Replacing residues in a nanobody against a GIY-YIG domain-containing protein

The target is the GIY-YIG domain-containing protein from Aeromicrobium sp. A1-2, and the sequence shown may be one domain of it. Every structure and every outcome described here was computed by a structure prediction model; nothing was measured, and no binding data exist. Residues are numbered sequentially along each chain as shown, not by an antibody numbering scheme.

Target sequence: MQVSKRIREWWVYVVELEPEASRRVSAKGVVYVGETSLLSELRFAKHMSGHKAARKVHQYGRHLRPDLAPKSAFLSRENSLKAERRTATRLRNQGYIVFGGQGIPFMVDSATLLASKLTRG

Starting nanobody: QVQLAETGGGLVQPGGARTLSCAASESISSFKSMGWYRQAPGKPRELVAEITSRGKTFYGDSLKGRFTISRDNAANTVNLQMNNLAPEDTALYYCNAFRFKGDGIWLYWGQGTQVTVSS

In silico complex, binder last:
């Protein structure tokens, strides 16, 4: 048995949205900026459904835009939340219409909660 | 539950080439995008390449030109062609996948395949 070291990573991600996600128009487009985590033993993470900002992603999401996001994960949630806000601000300054990106922790989804119980340490 | 399986890792000489493949337990068409990330010892995981279901690609800042991501719908894989490998490319390479399902956003990760470039 090779006991894996549990490593939590924090990711800032950007999702391209359909233009219909916003009543405003931008030549750059419409995006959602979010933050999530992954333990090394988990193979998935679910963003909290029903969150006001996440509703735009559910209805209008196209795909990830990793070119618009920080290229590396963070080992500190404090740093990832700051990066989420900075990413949102930078994209707004570049002309994107940005949803999310507030740098506030959301509730962990039910799949992540189950995995946390299985990996209680 | 979605499983992603990386293959193609191993030991490579400097200047060599290697193709990584990511197979999914479901059709890769069910994901809005899939990609490759890598993690060197003591460092956080970083973007290597991403490809959308419509074929648009994105690359990490310093890797463009040496690495090429592609989809193979017939084989149900997403592949990463790595050329001119160097010791700094030594890392654990992870496949990921992204989709909307039900009322949520889902991110999936494989367990990774090690690529080691010997000096």

The first step makes two replacements in the binder, I105F/Y108F, both in CDR3, the third variable loop. Set against the starting design, which is the best design so far, the pair is a far poorer predicted binder, so the start is kept. In the start, I105 sits against the target's H47 and V57 and its backbone hydrogen-bonds to the backbone of H47, while Y108 lies on F44. With both changed, the model finds no placement it trusts, so there are no new contacts to compare. Phenylalanine is as greasy as isoleucine but larger and flat, so shape may matter at 105. The two effects cannot be separated.

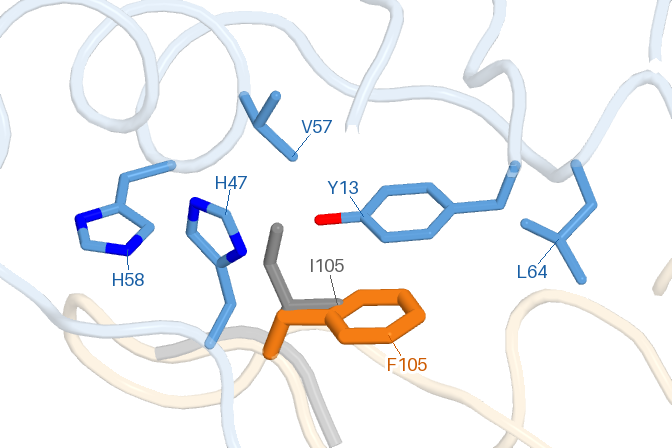
Close-up of I105F, with the old side chain in gray, the new one in orange and the target's residues, including H47 and V57, in blue; the variant is laid onto the earlier design's pose. Here and below, any dashes link polar atoms that lie close in one sampled model; the text goes by what most predictions agree on, which may be fewer bonds.

The second step is T52S/F100P, one replacement in CDR2 (the second variable loop) and one in CDR3. Predicted binding is greatly reduced, and the start remains the best design so far. T52 touches the target's H63, and F100 rests on V57 and G61. The model offers no reliable pose for the double variant. Proline lacks the broad aromatic ring of phenylalanine, which may cost contact with V57, but the share owed to T52S is unknown.

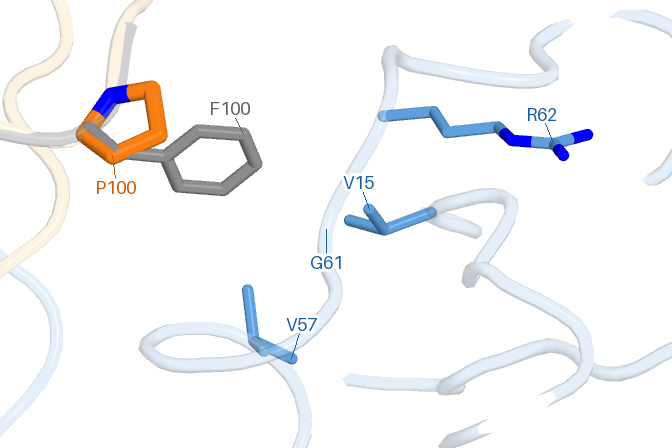
Close-up of F100P laid onto the earlier design's pose, with the target's V15, V57, G61 and R62.

Step three is F98L, again in CDR3. It scores below the best design so far, by a plain margin, and is not carried forward. F98 lies across the target's V15, H63 and L64, and the leucine keeps only L64. Elsewhere, F100 gains contact with V15, but D103 loses a hydrogen bond to S49 and W106 loses its contact with F44. A likely reason is that leucine, smaller and without a ring, covers less of the target here.

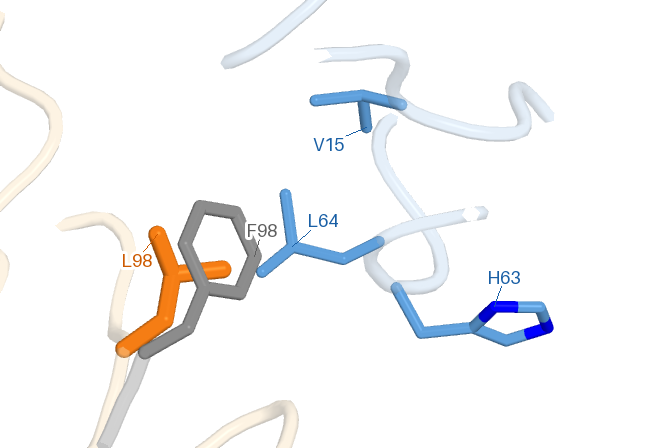
Close-up of F98L with the target's V15, H63 and L64.

In step four the replacement is G104S, in the middle of CDR3. The modelled interface deteriorates severely, and the start stands. G104 only grazes the target's K46, H47 and S49, so little direct contact was there to lose, and the variant has no dependable pose. Glycine has no side chain, so one inference is that this tight spot has no room for even a small one.

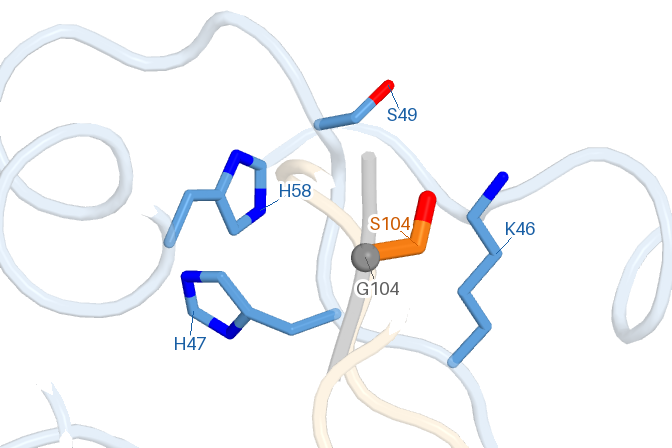
Close-up of G104S laid onto the earlier design's pose, with the target's K46, H47, S49 and H58.

Step five returns to position 105 with I105K. This single replacement is predicted to diminish binding strongly, and it is dropped. Isoleucine's contacts are with H47 and V57, plus the backbone hydrogen bond to H47; with lysine, the model cannot place the binder with confidence. Lysine carries a positive charge on a long chain, which probably sits poorly beside a greasy residue such as V57.

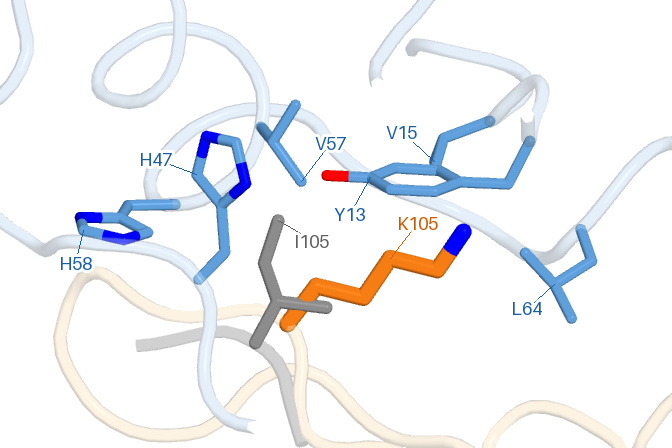
Close-up of I105K laid onto the earlier design's pose, with target residues including Y13, H47 and V57.

Step six is G102S, near the tip of CDR3. The modelled interface improves clearly, and this variant becomes the best design so far. G102 has no lasting contact with the target, whereas S102 rests against H58. Other contacts shift too: the side chain of S33, in CDR1, now hydrogen-bonds to the backbone of L64, F100 reaches V15, and D103 trades S49 for K46. F98, in turn, lets go of V15. The serine probably helps by adding a small polar side chain where glycine offers none, though the wider rearrangement may matter as much.

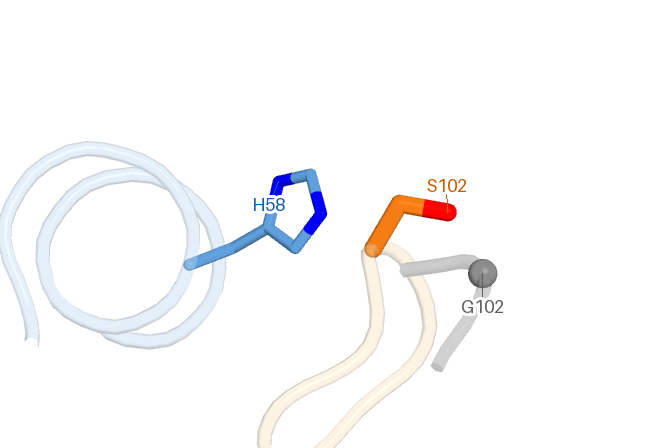
Close-up of G102S with the target's H58, the old binder laid onto the new pose.

For step seven, E50N changes a CDR2 residue. Predicted binding is essentially unchanged, and the design with S102 is kept. E50 touches the target's P66, and the shorter, uncharged asparagine makes no lasting contact at all. Losing that touch costs nothing noticeable, which suggests that E50's contact with P66 contributes little.

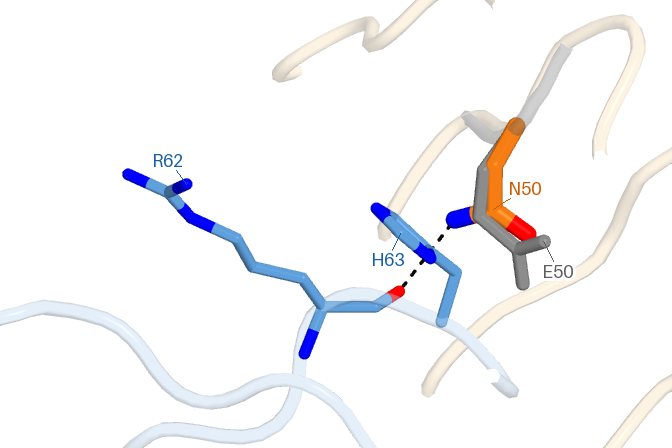
Close-up of E50N with the target's R62 and H63, the old binder laid onto the new pose.

Step eight, F58I, also falls in CDR2. The variant is a much poorer predicted binder, and the best design so far does not change. F58 spreads over R65, P66 and D67 of the target; with isoleucine, no trustworthy pose emerges. Isoleucine is still hydrophobic, so what is missing is probably the wide, flat ring that can cover several neighbours at once.

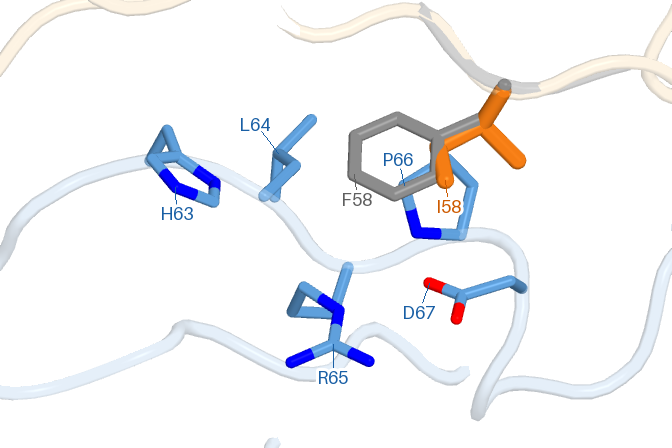
Close-up of F58I laid onto the earlier design's pose, with the target's H63, L64, R65, P66 and D67.

Step nine is F100N, a lone replacement at a position seen earlier only in a pair. It scores far below the best design so far and is set aside. F100 now lies on V15, V57 and G61 of the target, and the asparagine variant is left without a confident pose. Asparagine is small and polar, a poor match for the two valines, which fits the large predicted loss.

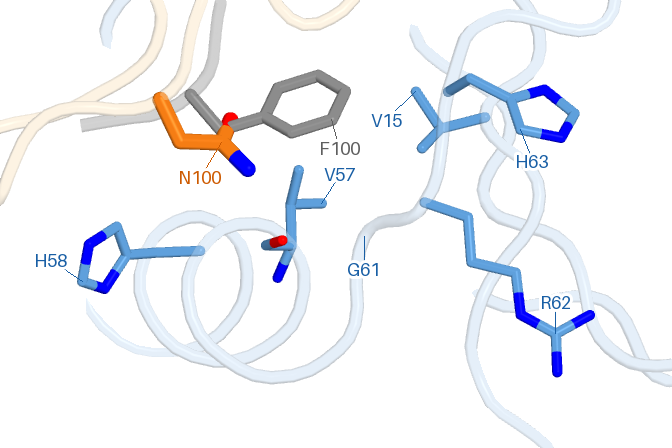
Close-up of F100N laid onto the earlier design's pose, with target residues including V15, V57 and G61.

In step ten, L107Y alters the later part of CDR3. Predicted binding is reduced by a wide margin, so leucine stays. The one contact recorded for L107 is a hydrogen bond between its backbone and that of the target's A45. Nothing in its side chain's contacts explains so large a loss, and the variant has no settled pose to consult. Tyrosine's extra bulk may be hard to fit, but that is only a guess.

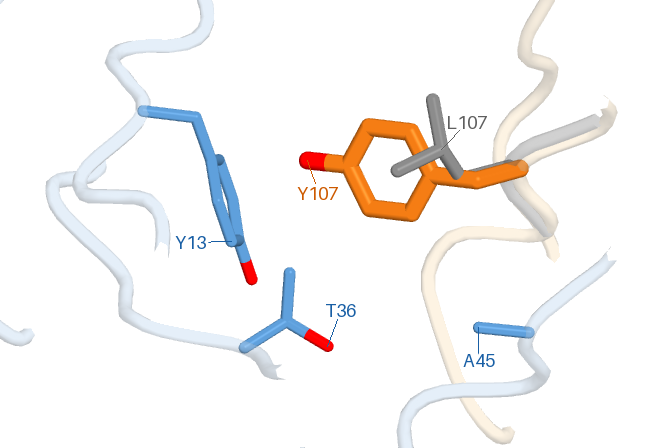
Close-up of L107Y laid onto the earlier design's pose, with the target's Y13, T36 and A45.

Step eleven tries I105P. The modelled interface deteriorates badly, and the best design so far keeps its isoleucine. There I105 lies on Y13 and V57, with its backbone still bonded to that of H47. The model cannot settle on a pose for the proline variant. Proline's side chain closes back onto its own backbone and stiffens it, which may disturb a residue that binds through both backbone and side chain.

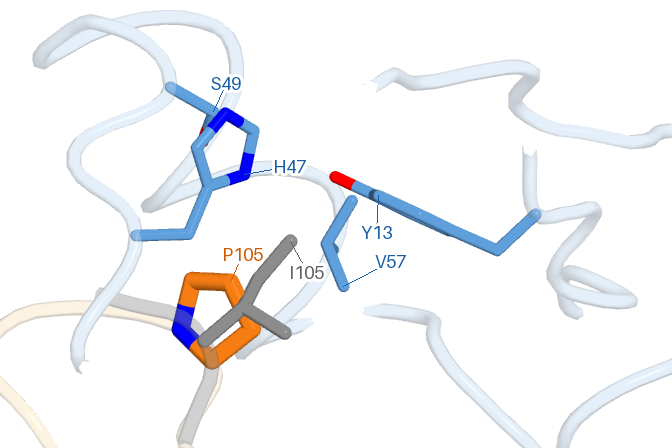
Close-up of I105P laid onto the earlier design's pose, with the target's Y13, H47, S49 and V57.

Step twelve is F100T. It is a far poorer predicted binder than the best design so far, and phenylalanine is retained. The contacts at stake are again V15, V57 and G61, and once more the variant yields no pose to rely on. Threonine has a methyl group but is much smaller than phenylalanine and has no ring, so it probably cannot fill the same space.

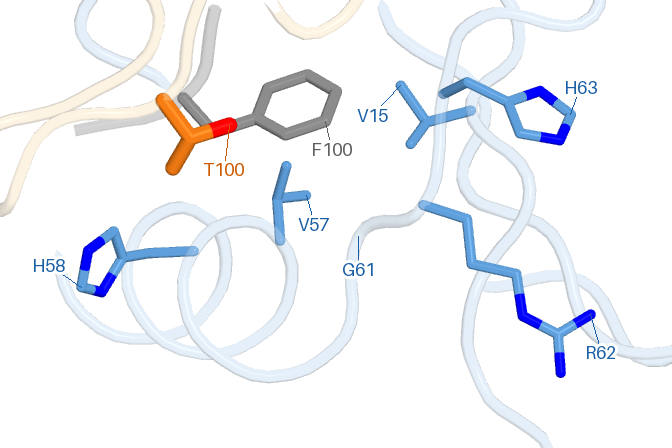
Close-up of F100T laid onto the earlier design's pose, with target residues including V15, V57 and G61.

Step thirteen combines K101R/L107W, both in CDR3. Together they are predicted to boost binding clearly, and the double variant becomes the best design so far. Residue 101 only skims the target in either form: lysine brushes H58, arginine A54 and H58. The larger change is at 107, where tryptophan lies against Y13, although the backbone hydrogen bond to A45 is no longer seen. There are other losses: Y108 leaves F44, W109 leaves W11 and Q111 leaves R43. Tryptophan's large aromatic surface may repay these, yet tyrosine, also aromatic, did badly here before the arginine was present. The pair was never split, so neither replacement can claim the gain.

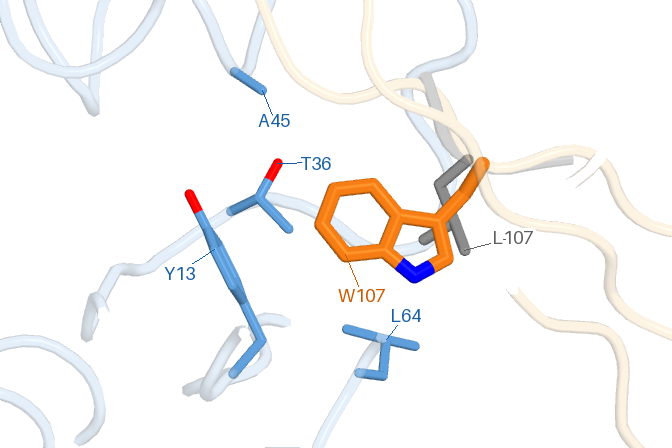
Close-up of L107W with the target's Y13, T36, A45 and L64.

Step fourteen is W106R, next door in CDR3. Predicted binding drops sharply, and the replacement is not kept. W106 has no lasting contact with the target in the best design so far, and the arginine variant has no confident pose. The contacts therefore do not explain the result. W106 may matter to the shape of the loop rather than by touching the target.

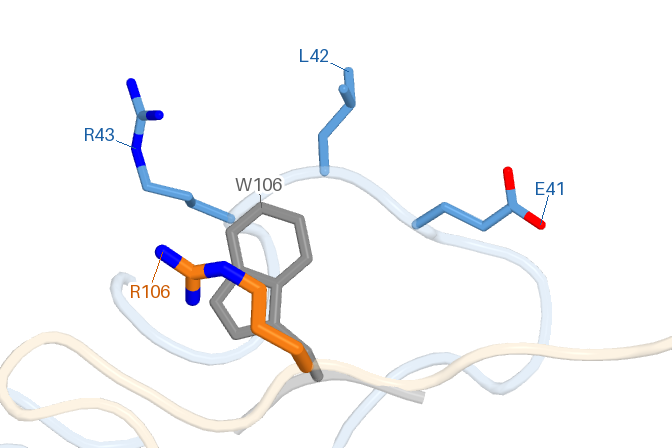
Close-up of W106R laid onto the earlier design's pose, with the target's E41, L42 and R43.

Step fifteen goes back to CDR2 with E50M. This one scores below the best design so far, plainly but not drastically, and glutamate is kept. On paper the contacts look richer: methionine touches L64 as well as P66, and R54 of the binder gains a salt bridge with the target's E18. The contacts do not account for the decline, a reminder that more of them need not mean a better predicted interface.

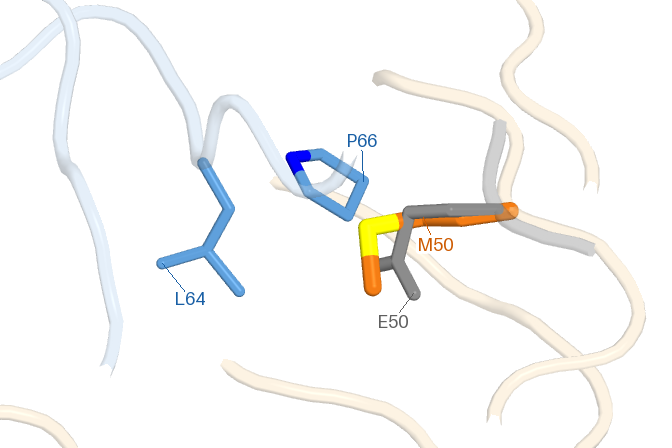
Close-up of E50M with the target's L64 and P66.

Step sixteen pairs S33F/F100E, in CDR1 and CDR3. The result is a far poorer predicted binder, and neither replacement is carried forward. S33 has been hydrogen-bonding through its side chain to the backbone of L64, and F100 has been lying on V15, V57, G61 and R62. The double variant has no reliable pose. Phenylalanine cannot make the serine's hydrogen bond, and glutamate puts a negative charge beside valines; either could contribute, and the step does not tell them apart.

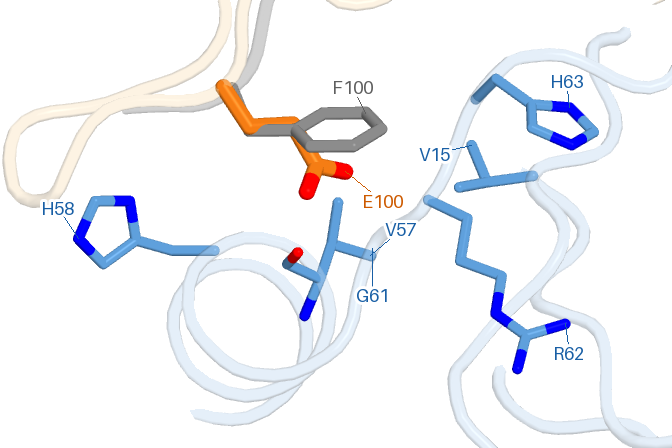
Close-up of F100E laid onto the earlier design's pose, with target residues including V15, V57, G61 and R62.

Step seventeen is F98T, at the position where leucine was tried in the starting design. The modelled interface improves plainly, and threonine joins the best design so far. By this stage F98 touches only L64, and T98 touches L64 too, while Q111 regains its contact with R43. With V15 and H63 already out of reach, the large ring probably had little left to contribute, so a smaller, partly polar side chain costs little. Why it should actually gain is less clear from the contacts.

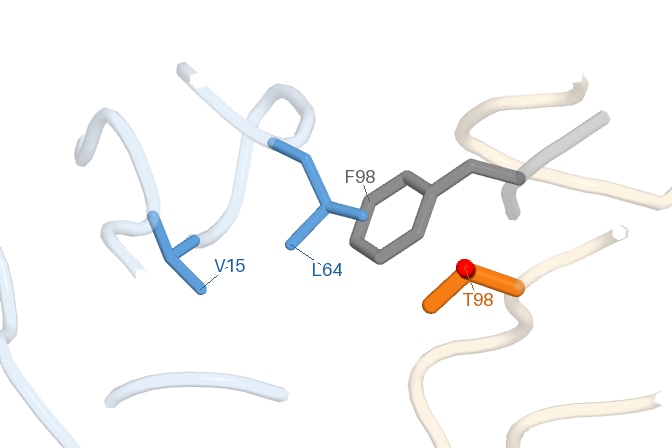
Close-up of F98T with the target's V15 and L64.

Step eighteen is I105D. It is predicted to diminish binding severely, and isoleucine remains. I105 lies on Y13 and V57 while its backbone pairs with that of H47; the aspartate variant finds no confident placement. A negative charge is probably as unwelcome beside V57 as lysine's positive one.

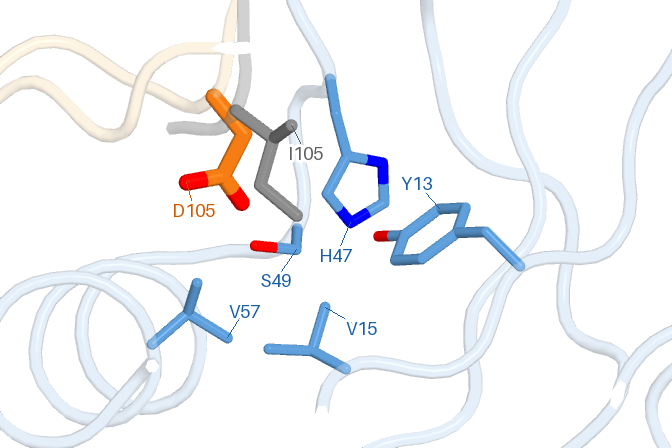
Close-up of I105D laid onto the earlier design's pose, with target residues including Y13, H47 and V57.

Step nineteen is G104M/W107P, both in CDR3. The pair scores far below the best design so far and is rejected. W107 had been resting on W11 and Y13, with its backbone hydrogen-bonded to that of A45. In the variant the binder sits differently on the target: P107 touches L64 instead, and M104 lies on A45. Proline has none of tryptophan's aromatic surface, which may be part of the loss, but the methionine came with it and the blame cannot be divided.

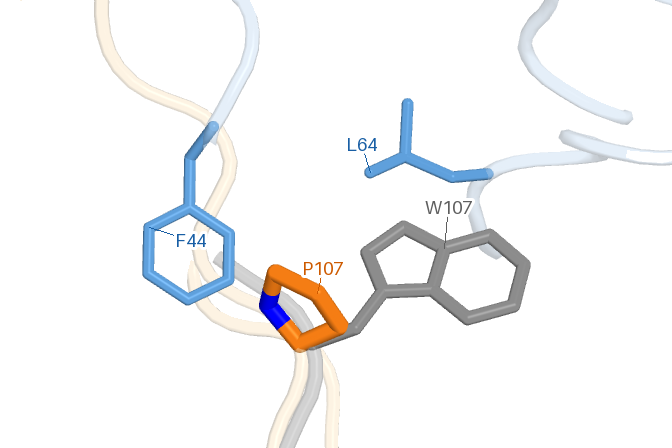
Close-up of W107P with the target's F44 and L64, the old binder laid onto the new pose.

The overall best is therefore the design reached with F98T. It differs from the start by F98T/K101R/G102S/L107W, and it is predicted to be a far better binder than the start.

Final nanobody: QVQLAETGGGLVQPGGARTLSCAASESISSFKSMGWYRQAPGKPRELVAEITSRGKTFYGDSLKGRFTISRDNAANTVNLQMNNLAPEDTALYYCNATRFRSDGIWWYWGQGTQVTVSS

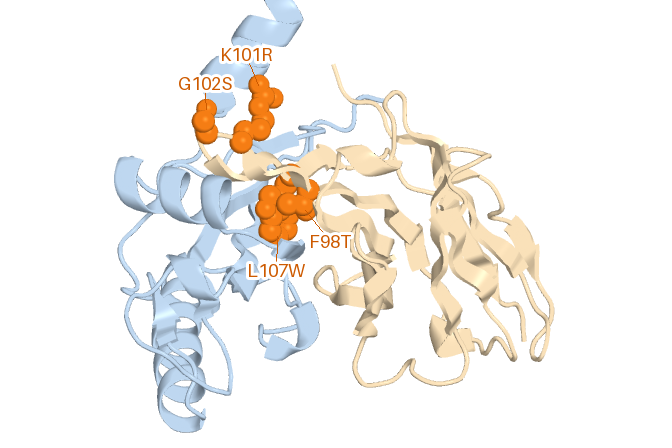
The whole final complex, with the target in pale blue, the binder in pale orange and the side chains that differ from the start as orange spheres.

What the predictions favor is a CDR3 that presses greasy side chains onto the target. Position 100 wants phenylalanine against V15, V57 and G61: asparagine and threonine each did far worse alone, as did proline and glutamate in pairs. Position 105 wants isoleucine against Y13 and V57; lysine, aspartate and proline all did far worse, and so did phenylalanine, though only alongside Y108F. In CDR2, F58 covers R65, P66 and D67, and isoleucine did not replace it.

Other positions call for more care. Serine at 102, beside H58, is favored over glycine. Tryptophan at 107, against W11 and Y13, is favored only together with R101, and threonine at 98 only after the earlier changes. Position 104 seems to need glycine, since serine did far worse, and methionine did too, in a pair. Tryptophan at 106 should not become arginine, while E50 tolerates asparagine but not methionine.

The final model also shows salt bridges from the binder's R45 to E9, R54 to E18, D61 to K71 and D103 to K46. None of these four binder residues was varied, so keeping them is a sensible default rather than a tested rule. Above all, the predictions advise against putting charge or small polar groups where F100 and I105 meet the target's valines.